Engineer: The target is a DUF6894 domain-containing protein from Microvirga, possibly just one domain of it. The site spans strands, helices and loops, with many acidic side chains among hydrophobic ones.

Target sequence: MRCYFNLIDGYERILDLDGIEVSDLEQARLQAIKAIEELLEEDEGISEDWHSWTLEVTNEDGKILFSIPLYGILH

Starting nanobody, numbered sequentially along its chain: EVQLVESGGRLVRTGGSLRLSCAASGFTFSKYNMGWFRQAPGKEREVVAAILSSGRWRTHASFVKGRFTISRDNAKNTVYLQMNSLKPEDTAVYYCAARRSGSGRGLYYFDYWGQGTQVTVSS

This is the structural model for those sequences.
């Protein structure tokens, strides 16, 4: 199945237009963690950019599979 | 020194397509968010699209309505804007912009700007 890893902050949305093909929800969760780690690696002391954001994982139909709030990960 | 050099702007007919390119140098491209802005004469500069440093996430202004797509190639230090179904209203100078990811300034704040490339869409 193809999953999309979108970033949401109130009315602000940054969309994953390409998505990633995954075999199941467990792989989707691993890919979500990887995506968050990439954001944290790029945020070298400016964690406030992502403090209020949520990673929202959807399928091809836009159905939300799960969400990960970033504030609990960013210290 | 940071350089952003846009190319690809030209005269096209309504309904036509263009691909803009922006070659970047002087910084670690993969650590920068990139954007495209445009400015028509007598109007304020407005955001067209933005793409985060990994190339994974993108946002487009609502007036784009699926006609334009931002992309990047981190191996070539280049950001692109594919423009389809062009309208006379899209006539503007298009600017490439760059900002260090994680800078705390918001999604649409940019520190570095190119010189711009002129896009003209005729009736």
């Amino acid at each position: 199945m193809r999953c999309y890893f979108n970033l949401i902050d109130g009315y602000e949305r940054i969309l994953d237009l390409d998505g990633i093909e995954v075999s199941d929800l467990e792989q989707a969760r691993l890919q979500a963690i990887k995506a968050i780690e990439e954001l944290l690696e790029e945020d070298e002391g400016i964690s406030e950019d992502w403090h209020s954001w949520t990673l929202e994982v959807t399928n091809e139909d836009g159905k939300i599979l799960f969400s990960i709030p970033l504030y609990g990960i960013l210290h | 020194e940071v350089q952003l050099v846009e190319s690809g702007g030209r005269l096209v007919r309504t309904g036509g397509s263009l691909r803009l390119s922006c070659a970047a140098s002087g910084f670690t491209f993969s650590k920068y968010n990139m954007g495209w802005f445009r400015q028509a004469p007598g109007k304020e500069r407005e955001v067209v699209a933005a793409i985060l440093s990994s190339g994974r996430w993108r946002t487009h202004a609502s007036f784009v309505k699926g006609r334009f797509t931002i992309s990047r190639d981190n191996a070539k230090n280049t950001v692109y804007l594919q423009m389809n179904s062009l309208k006379p209203e899209d006539t503007a100078v298009y600017y490439c912009a760059a900002r260090r990811s994680g800078s705390g300034r918001g999604l649409y704040y940019f520190d570095y700007w190119g010189q711009g490339t002129q896009v003209t869409v005729s009736s």

Analyst: The structures and effects I describe are a prediction model's expectations, and real binding may differ.

Engineer: In the binder's CDR3, Ser101 hydrogen-bonds to the backbone of target Glu42. What consequence does S101N have for binding?

Analyst: Predicted binding is about the same. Asn101 cannot be placed reliably, so contacts offer no explanation. The starting design remains the current lead.

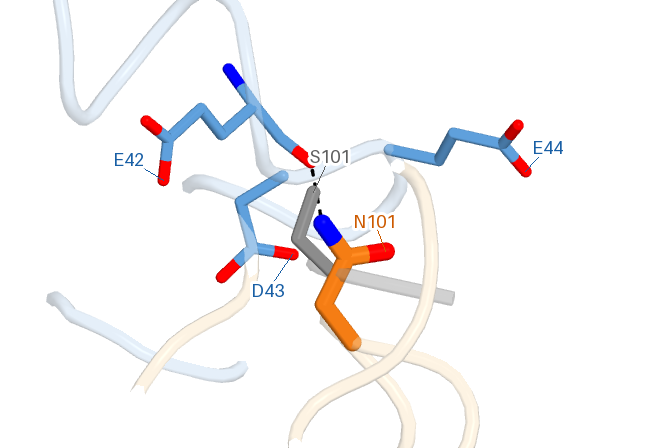
S101N is shown with the old side chain gray, the new one orange, and target Glu42, Asp43 and Glu44 blue. The close-ups each come from a single predicted structure, whose polar contacts are dashed; the text follows the consensus of the predictions, so the two can differ.

Engineer: In CDR2, Ile51 has no steady contact, while Arg58 pairs backbones with target Leu15, rests on Leu17 and forms a salt bridge with Asp18. Does I51M with R58A improve or worsen binding?

Analyst: It improves predicted binding, making this the current lead. Ala58 loses the salt bridge but keeps the other contacts, and Met51 grazes target Leu17. Binder Arg56 gains a backbone bond to that leucine. The bridge seems dispensable, though neither mutation can take sole credit.

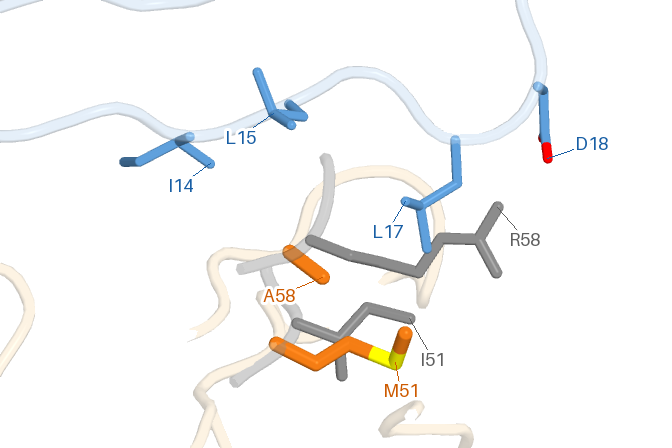
R58A and I51M are shown with target Ile14, Leu15, Leu17 and Asp18.

Engineer: Met51 only grazes target Leu17, and binder Ser53 hydrogen-bonds to target Glu42. How do M51I and S53K affect recognition?

Analyst: Recognition is predicted to improve, and both carry forward. Ile51 makes the same faint contact, while Lys53 lies against target Glu42 and bonds to its backbone. Binder Asn33 and Arg99 both engage target Asp43. Lysine plausibly suits this acidic patch, although its effect is not isolated.

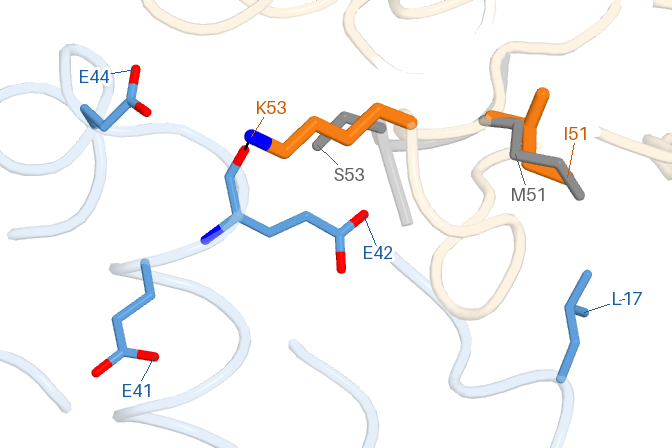
S53K and M51I are shown with target Leu17, Glu41, Glu42 and Glu44.

Engineer: Binder Trp57 sits among target Phe5, Ile14, Asp16, Ala35 and Leu39, and hydrogen-bonds to Glu42. Explain what W57K does.

Analyst: It greatly impairs predicted binding. The position of Lys57 is uncertain, but a thin, charged chain probably cannot replace a broad ring in this largely hydrophobic pocket.

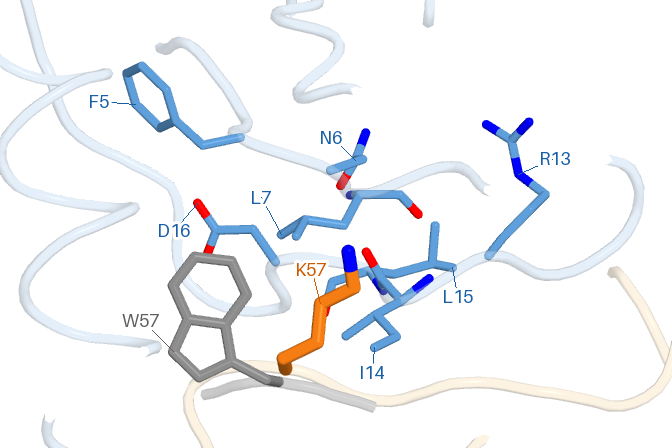
W57K is laid onto the earlier design's pose, with target Phe5, Leu7, Ile14 and Asp16.

Engineer: Trp57 fills that pocket, while Ser101 brushes target Glu42 and Asp43. What follows from W57Y with S101H?

Analyst: Modelled binding becomes much weaker. Tyr57 retains only target Asp16 and Leu39. His101 bonds to the backbone of target Glu41 and Glu42, while binder Asn33 loses its hydrogen bond. The smaller ring likely underfills the pocket, though histidine may contribute.

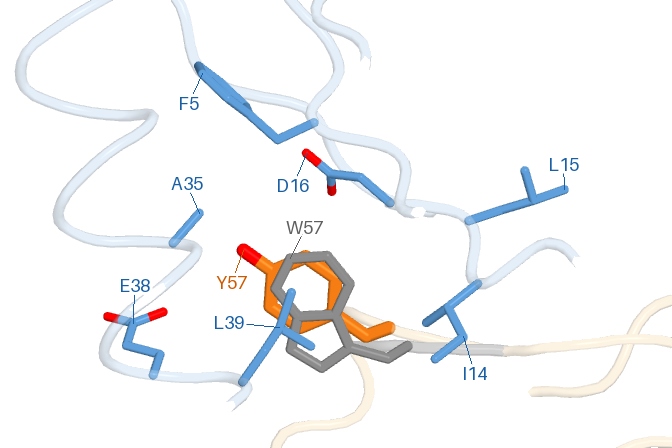
W57Y is shown with target Phe5, Ile14, Asp16, Ala35 and Leu39.

Engineer: Thr59 hydrogen-bonds to the backbone of target Arg13, and Ser101 has only those light contacts. Is binding better or worse with T59D and S101Q?

Analyst: Worse, in the prediction. The binder shifts, Asp59 merely skims target Arg13 and Ile14, and Gln101 bonds to the backbone of target Leu39. Losing threonine's bond may loosen the hold on the strand, and binder Asn33 and Ser54 lose bonds too.

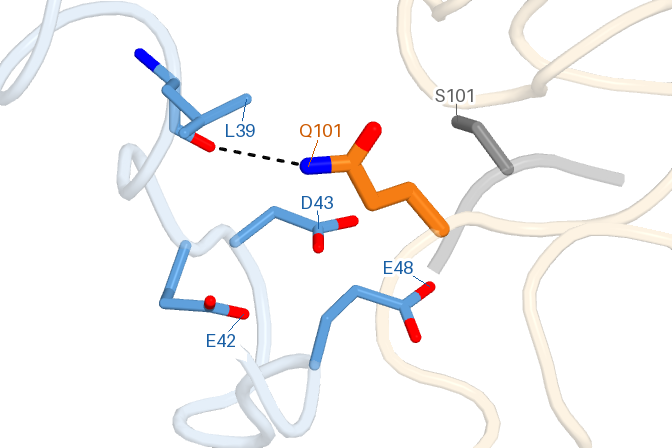
S101Q is shown with target Leu39, Glu42, Asp43 and Glu48.

Engineer: Leu52 lightly touches target Leu39 and Glu42, and binder Gly106 has no regular partner. Help me understand how L52I with G106D affects recognition.

Analyst: Predicted recognition suffers badly. Neither new residue has a dependable position, so the cause is unclear. Branching near the backbone at 52, or added charge and reduced flexibility at 106, could be responsible.

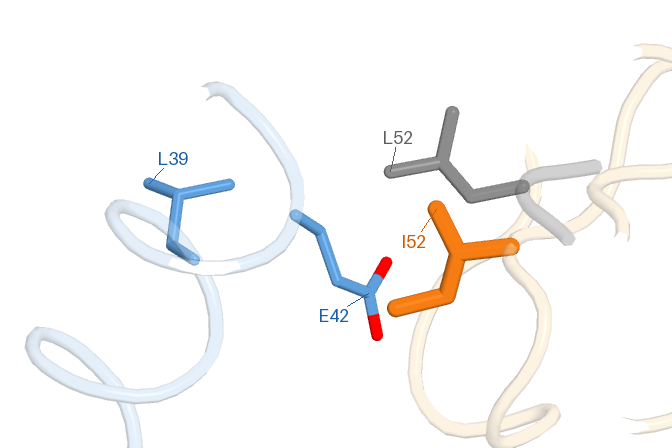
L52I is shown with target Leu39 and Glu42.

Engineer: Gly55 just reaches target Leu17, and Tyr108 hydrogen-bonds to target Glu12. What do G55T and Y108R do to binding?

Analyst: They are expected to impair it severely. Arg108 forms a salt bridge with target Glu12, but Thr55 makes no lasting contact, the pose moves, and binder Arg56 loses its bridge to target Glu38. The CDR2 turn may need glycine's flexibility, though the pair leaves that open.

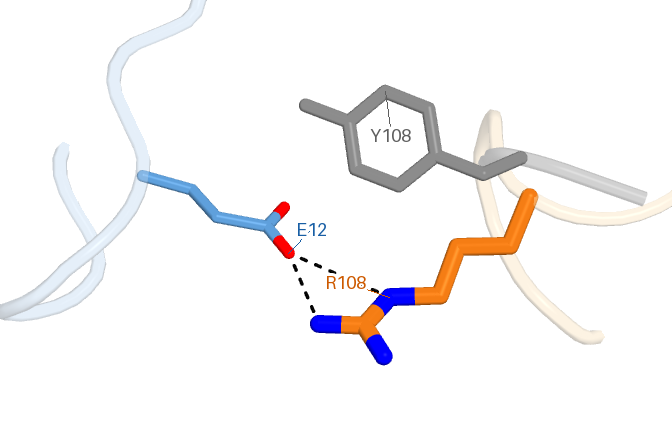
Y108R is shown with target Glu12.

Engineer: Arg99 forms a salt bridge with target Asp43, which binder Ser101 brushes along with target Glu42. What is the consequence of R99Y with S101R?

Analyst: Computed binding becomes weaker. Arg101 bridges to target Glu44, but Tyr99 finds no steady partner, binder Asn33 releases target Asp43, and binder Leu107 leaves target Ile14. The new charge pair apparently cannot repay those losses.

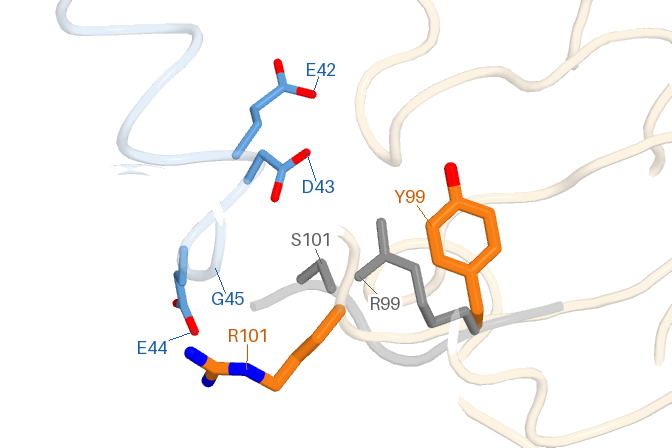
S101R and R99Y are shown with target Glu42, Asp43, Glu44 and Gly45.

Engineer: Asn33 in CDR1 hydrogen-bonds to target Asp43, and Trp57 occupies the pocket. Do N33R and W57R improve or worsen binding?

Analyst: They worsen predicted binding sharply. Arg33 bridges to target Asp43, while Arg57 bonds to the backbone of target Phe5 and touches Leu7 and Leu15. The binder shifts, and its Arg56 and Arg99 lose bridges to target Glu38 and Asp43, respectively. As with lysine, charge probably suits the pocket poorly.

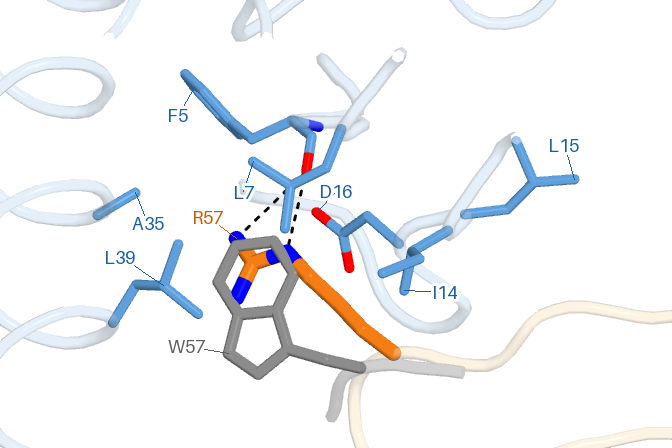
W57R is shown with target Phe5, Leu7, Ile14, Leu15 and Leu39.

Engineer: Ser54 hydrogen-bonds to target Glu42. Arg56 bridges to target Asp16 and Glu38, rests on Asp18 and Ile20, and pairs backbones with Leu17. How does recognition respond to S54R with R56H?

Analyst: It suffers greatly in the model, and neither residue can be located with confidence. Histidine is shorter and mostly neutral, so it would likely forfeit the bridges, while arginine may crowd position 54.

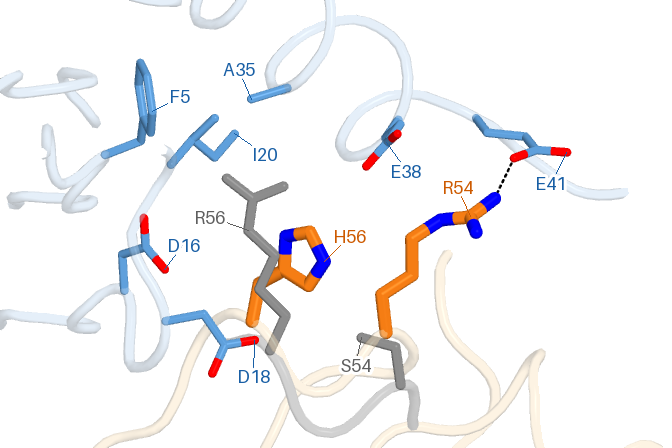
R56H and S54R are shown with target Asp16, Asp18, Ile20, Glu38 and Glu41.

Engineer: Tyr108 has that hydrogen bond to target Glu12. Explain what Y108F does.

Analyst: It leaves predicted binding about unchanged, and the current lead stays. Phe108 has no persistent contact, and binder Trp57 gains a bond to the backbone of target Phe5. The tyrosine hydroxyl appears to contribute little.

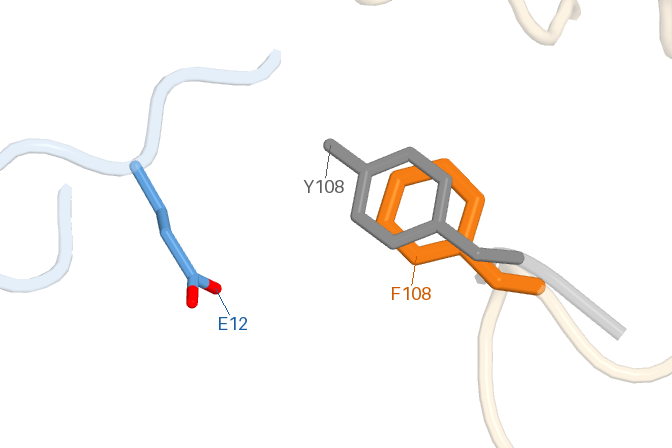
Y108F is shown with target Glu12.

Engineer: Arg56 bridges to target Asp16 and Glu38, and the backbone of Gly102 bonds to target Asp43. What consequence do R56K and G102A have?

Analyst: Essentially none for predicted binding, so neither is kept. Lys56 retains the bridge to target Asp16 and the backbone bond with Leu17, while Ala102 grazes target Asp49. The pose shifts, giving up bonds to target Glu42 and Asp43 as binder Leu52 settles against target Ile14 and Trp50. Preserved charge and new packing may offset the losses.

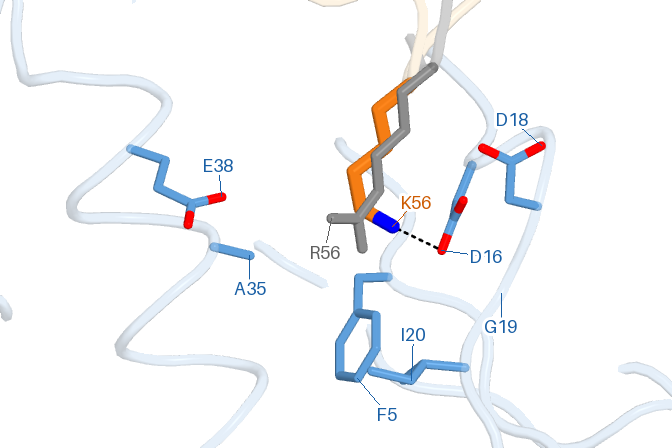
R56K is shown with target Asp16, Asp18, Ile20 and Glu38.

Engineer: Arg56 holds those bridges, and Thr59 bonds to the backbone of target Arg13. Does R56N with T59E help or hurt?

Analyst: It hurts predicted binding badly. Neither placement is trustworthy, but removing a positive charge and adding a negative one plausibly works against this acidic site.

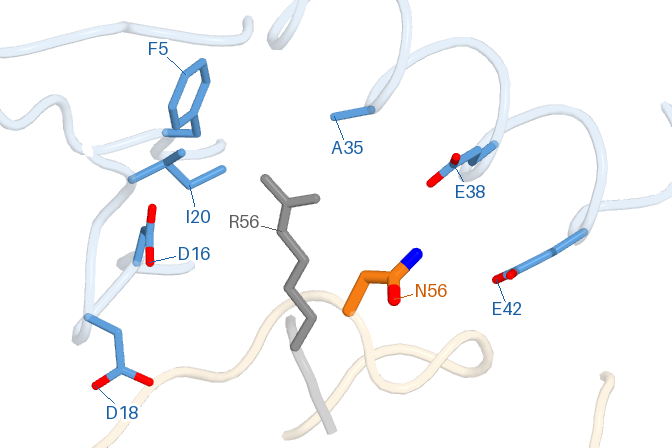
R56N is shown with target Asp16, Asp18, Glu38 and Glu42.

Engineer: Ala58 pairs backbones with target Leu15 and rests on Leu17. I wonder how A58E affects recognition.

Analyst: Predicted recognition improves greatly, and this variant becomes the current lead. Glu58 keeps the backbone bond and lies against both leucines. Binder Leu52 gains target Ile46, and binder Gly106 pairs backbones with target Gly45, while binder Leu107 leaves target Ile14. The longer side chain may pack better, but arginine is long too, and no salt bridge appears, so the contacts only partly explain the gain.

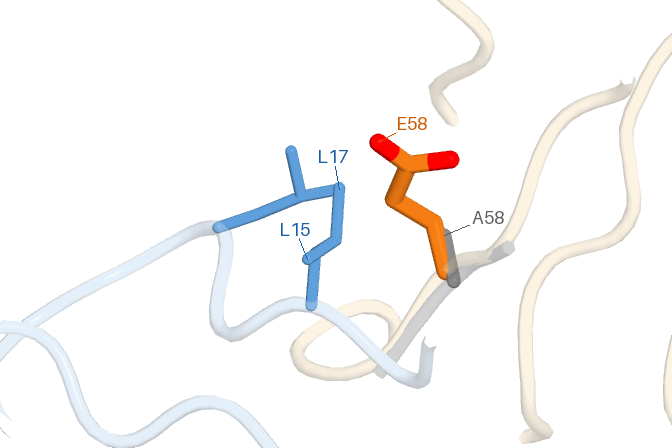
A58E is shown with target Leu15 and Leu17.

Engineer: Asn33 and the backbone of Gly102 both hydrogen-bond to target Asp43. What do N33K and G102N do?

Analyst: They strongly impair modelled binding. Lys33 has no stable partner, and Asn102 only skims target Asp43 and Gly45. Binder Arg99 loses its bridge, and binder Leu52 and Glu58 lose their added packing. The network around target Asp43 may have little room for larger residues.

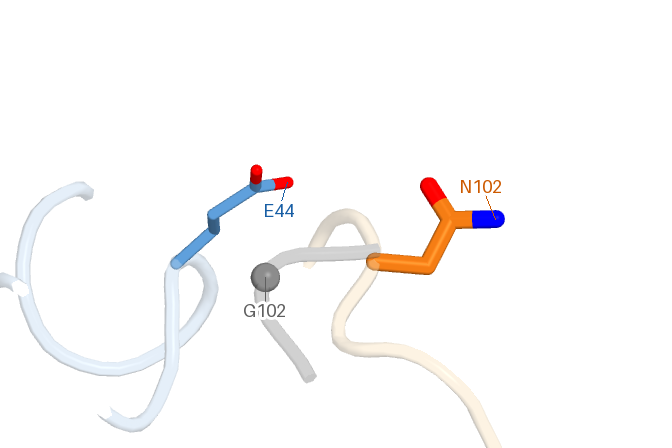
G102N is shown with target Glu44, the old binder laid onto the new pose.

Engineer: Ser54 bonds to target Glu42 through both backbone and side chain. What consequence does S54P have?

Analyst: Binding is predicted to become far weaker. Where Pro54 sits is uncertain, but proline has neither a backbone amide hydrogen nor a hydroxyl, so both bonds would presumably go. Its ring may also distort the turn.

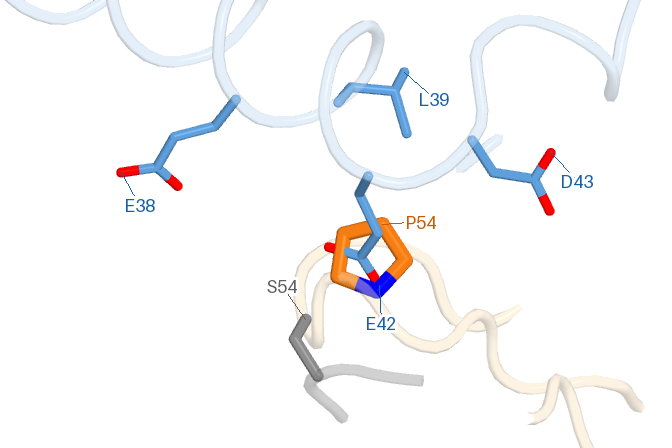
S54P is laid onto the earlier design's pose, with target Glu38, Leu39, Glu42 and Asp43.

Engineer: Leu52 lies against target Glu42 and Ile46, and binder Ser54 holds that same glutamate. Do L52N and S54D improve or worsen binding?

Analyst: They worsen expected binding greatly. Asn52 hydrogen-bonds to target Glu42, but Asp54 sits near the negative charge of target Glu38, and binder Lys53 and Gly106 lose backbone bonds. Repulsion and lost hydrophobic packing could both contribute.

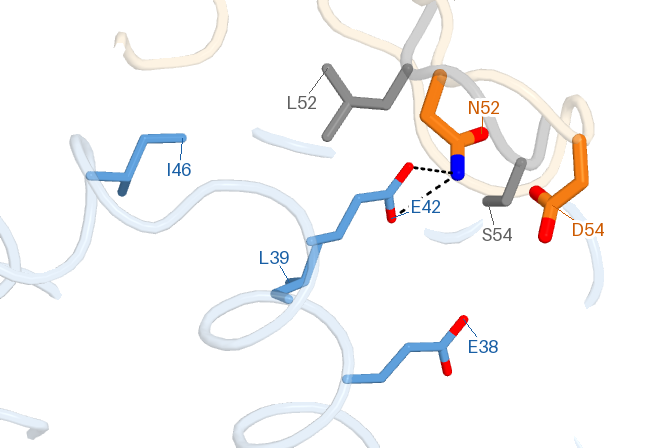
L52N and S54D are shown with target Glu38, Leu39, Glu42 and Ile46.

Engineer: Which variant ranks best overall?

Analyst: The A58E variant, which differs from the start by S53K and R58E. Its predicted binding is far better than the start's, and its interface is modelled with confidence.

Its sequence: EVQLVESGGRLVRTGGSLRLSCAASGFTFSKYNMGWFRQAPGKEREVVAAILKSGRWETHASFVKGRFTISRDNAKNTVYLQMNSLKPEDTAVYYCAARRSGSGRGLYYFDYWGQGTQVTVSS

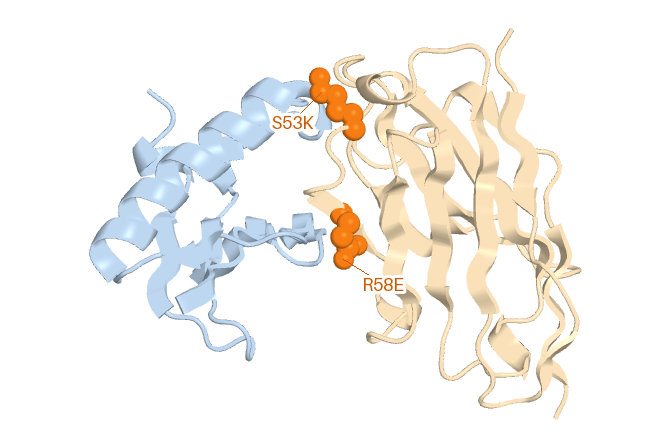
The whole final complex is shown with the target pale blue, the binder pale orange, and side chains that differ from the start as orange spheres.

Engineer: What does this target want from a binder?

Analyst: The predictions favor an interface built around CDR2. Binder Trp57 supplies a large aromatic ring among target Leu7, Ile14 and Leu39. Position 56 suits a long positive side chain, arginine or apparently lysine, facing target Asp16. Binder Arg56, Glu58 and Thr59 hydrogen-bond along the target backbone at Leu17, Leu15 and Arg13, with glutamate the best residue tried at 58.

Around target Glu42, they favor the binder's hydrophobic Leu52, positive Lys53 and small, hydrogen-bonding Ser54. Binder Asn33, Arg99 and Gly102 hold target Asp43, while binder Gly106 and Leu107 meet target Gly45 and Ile46. The binder tolerates asparagine at 101 and phenylalanine at 108.

The clearest things to avoid are lysine at 57 and proline at 54. Paired mutations also argue, less directly, against tyrosine or arginine at 57, neutral residues at 56, acids at 54 or 59, and replacing the glycines at 55 and 106. Although the site is acidic, variants with lysine or arginine at 33 fare badly, so the predictions favor positive charge only where its shape also fits.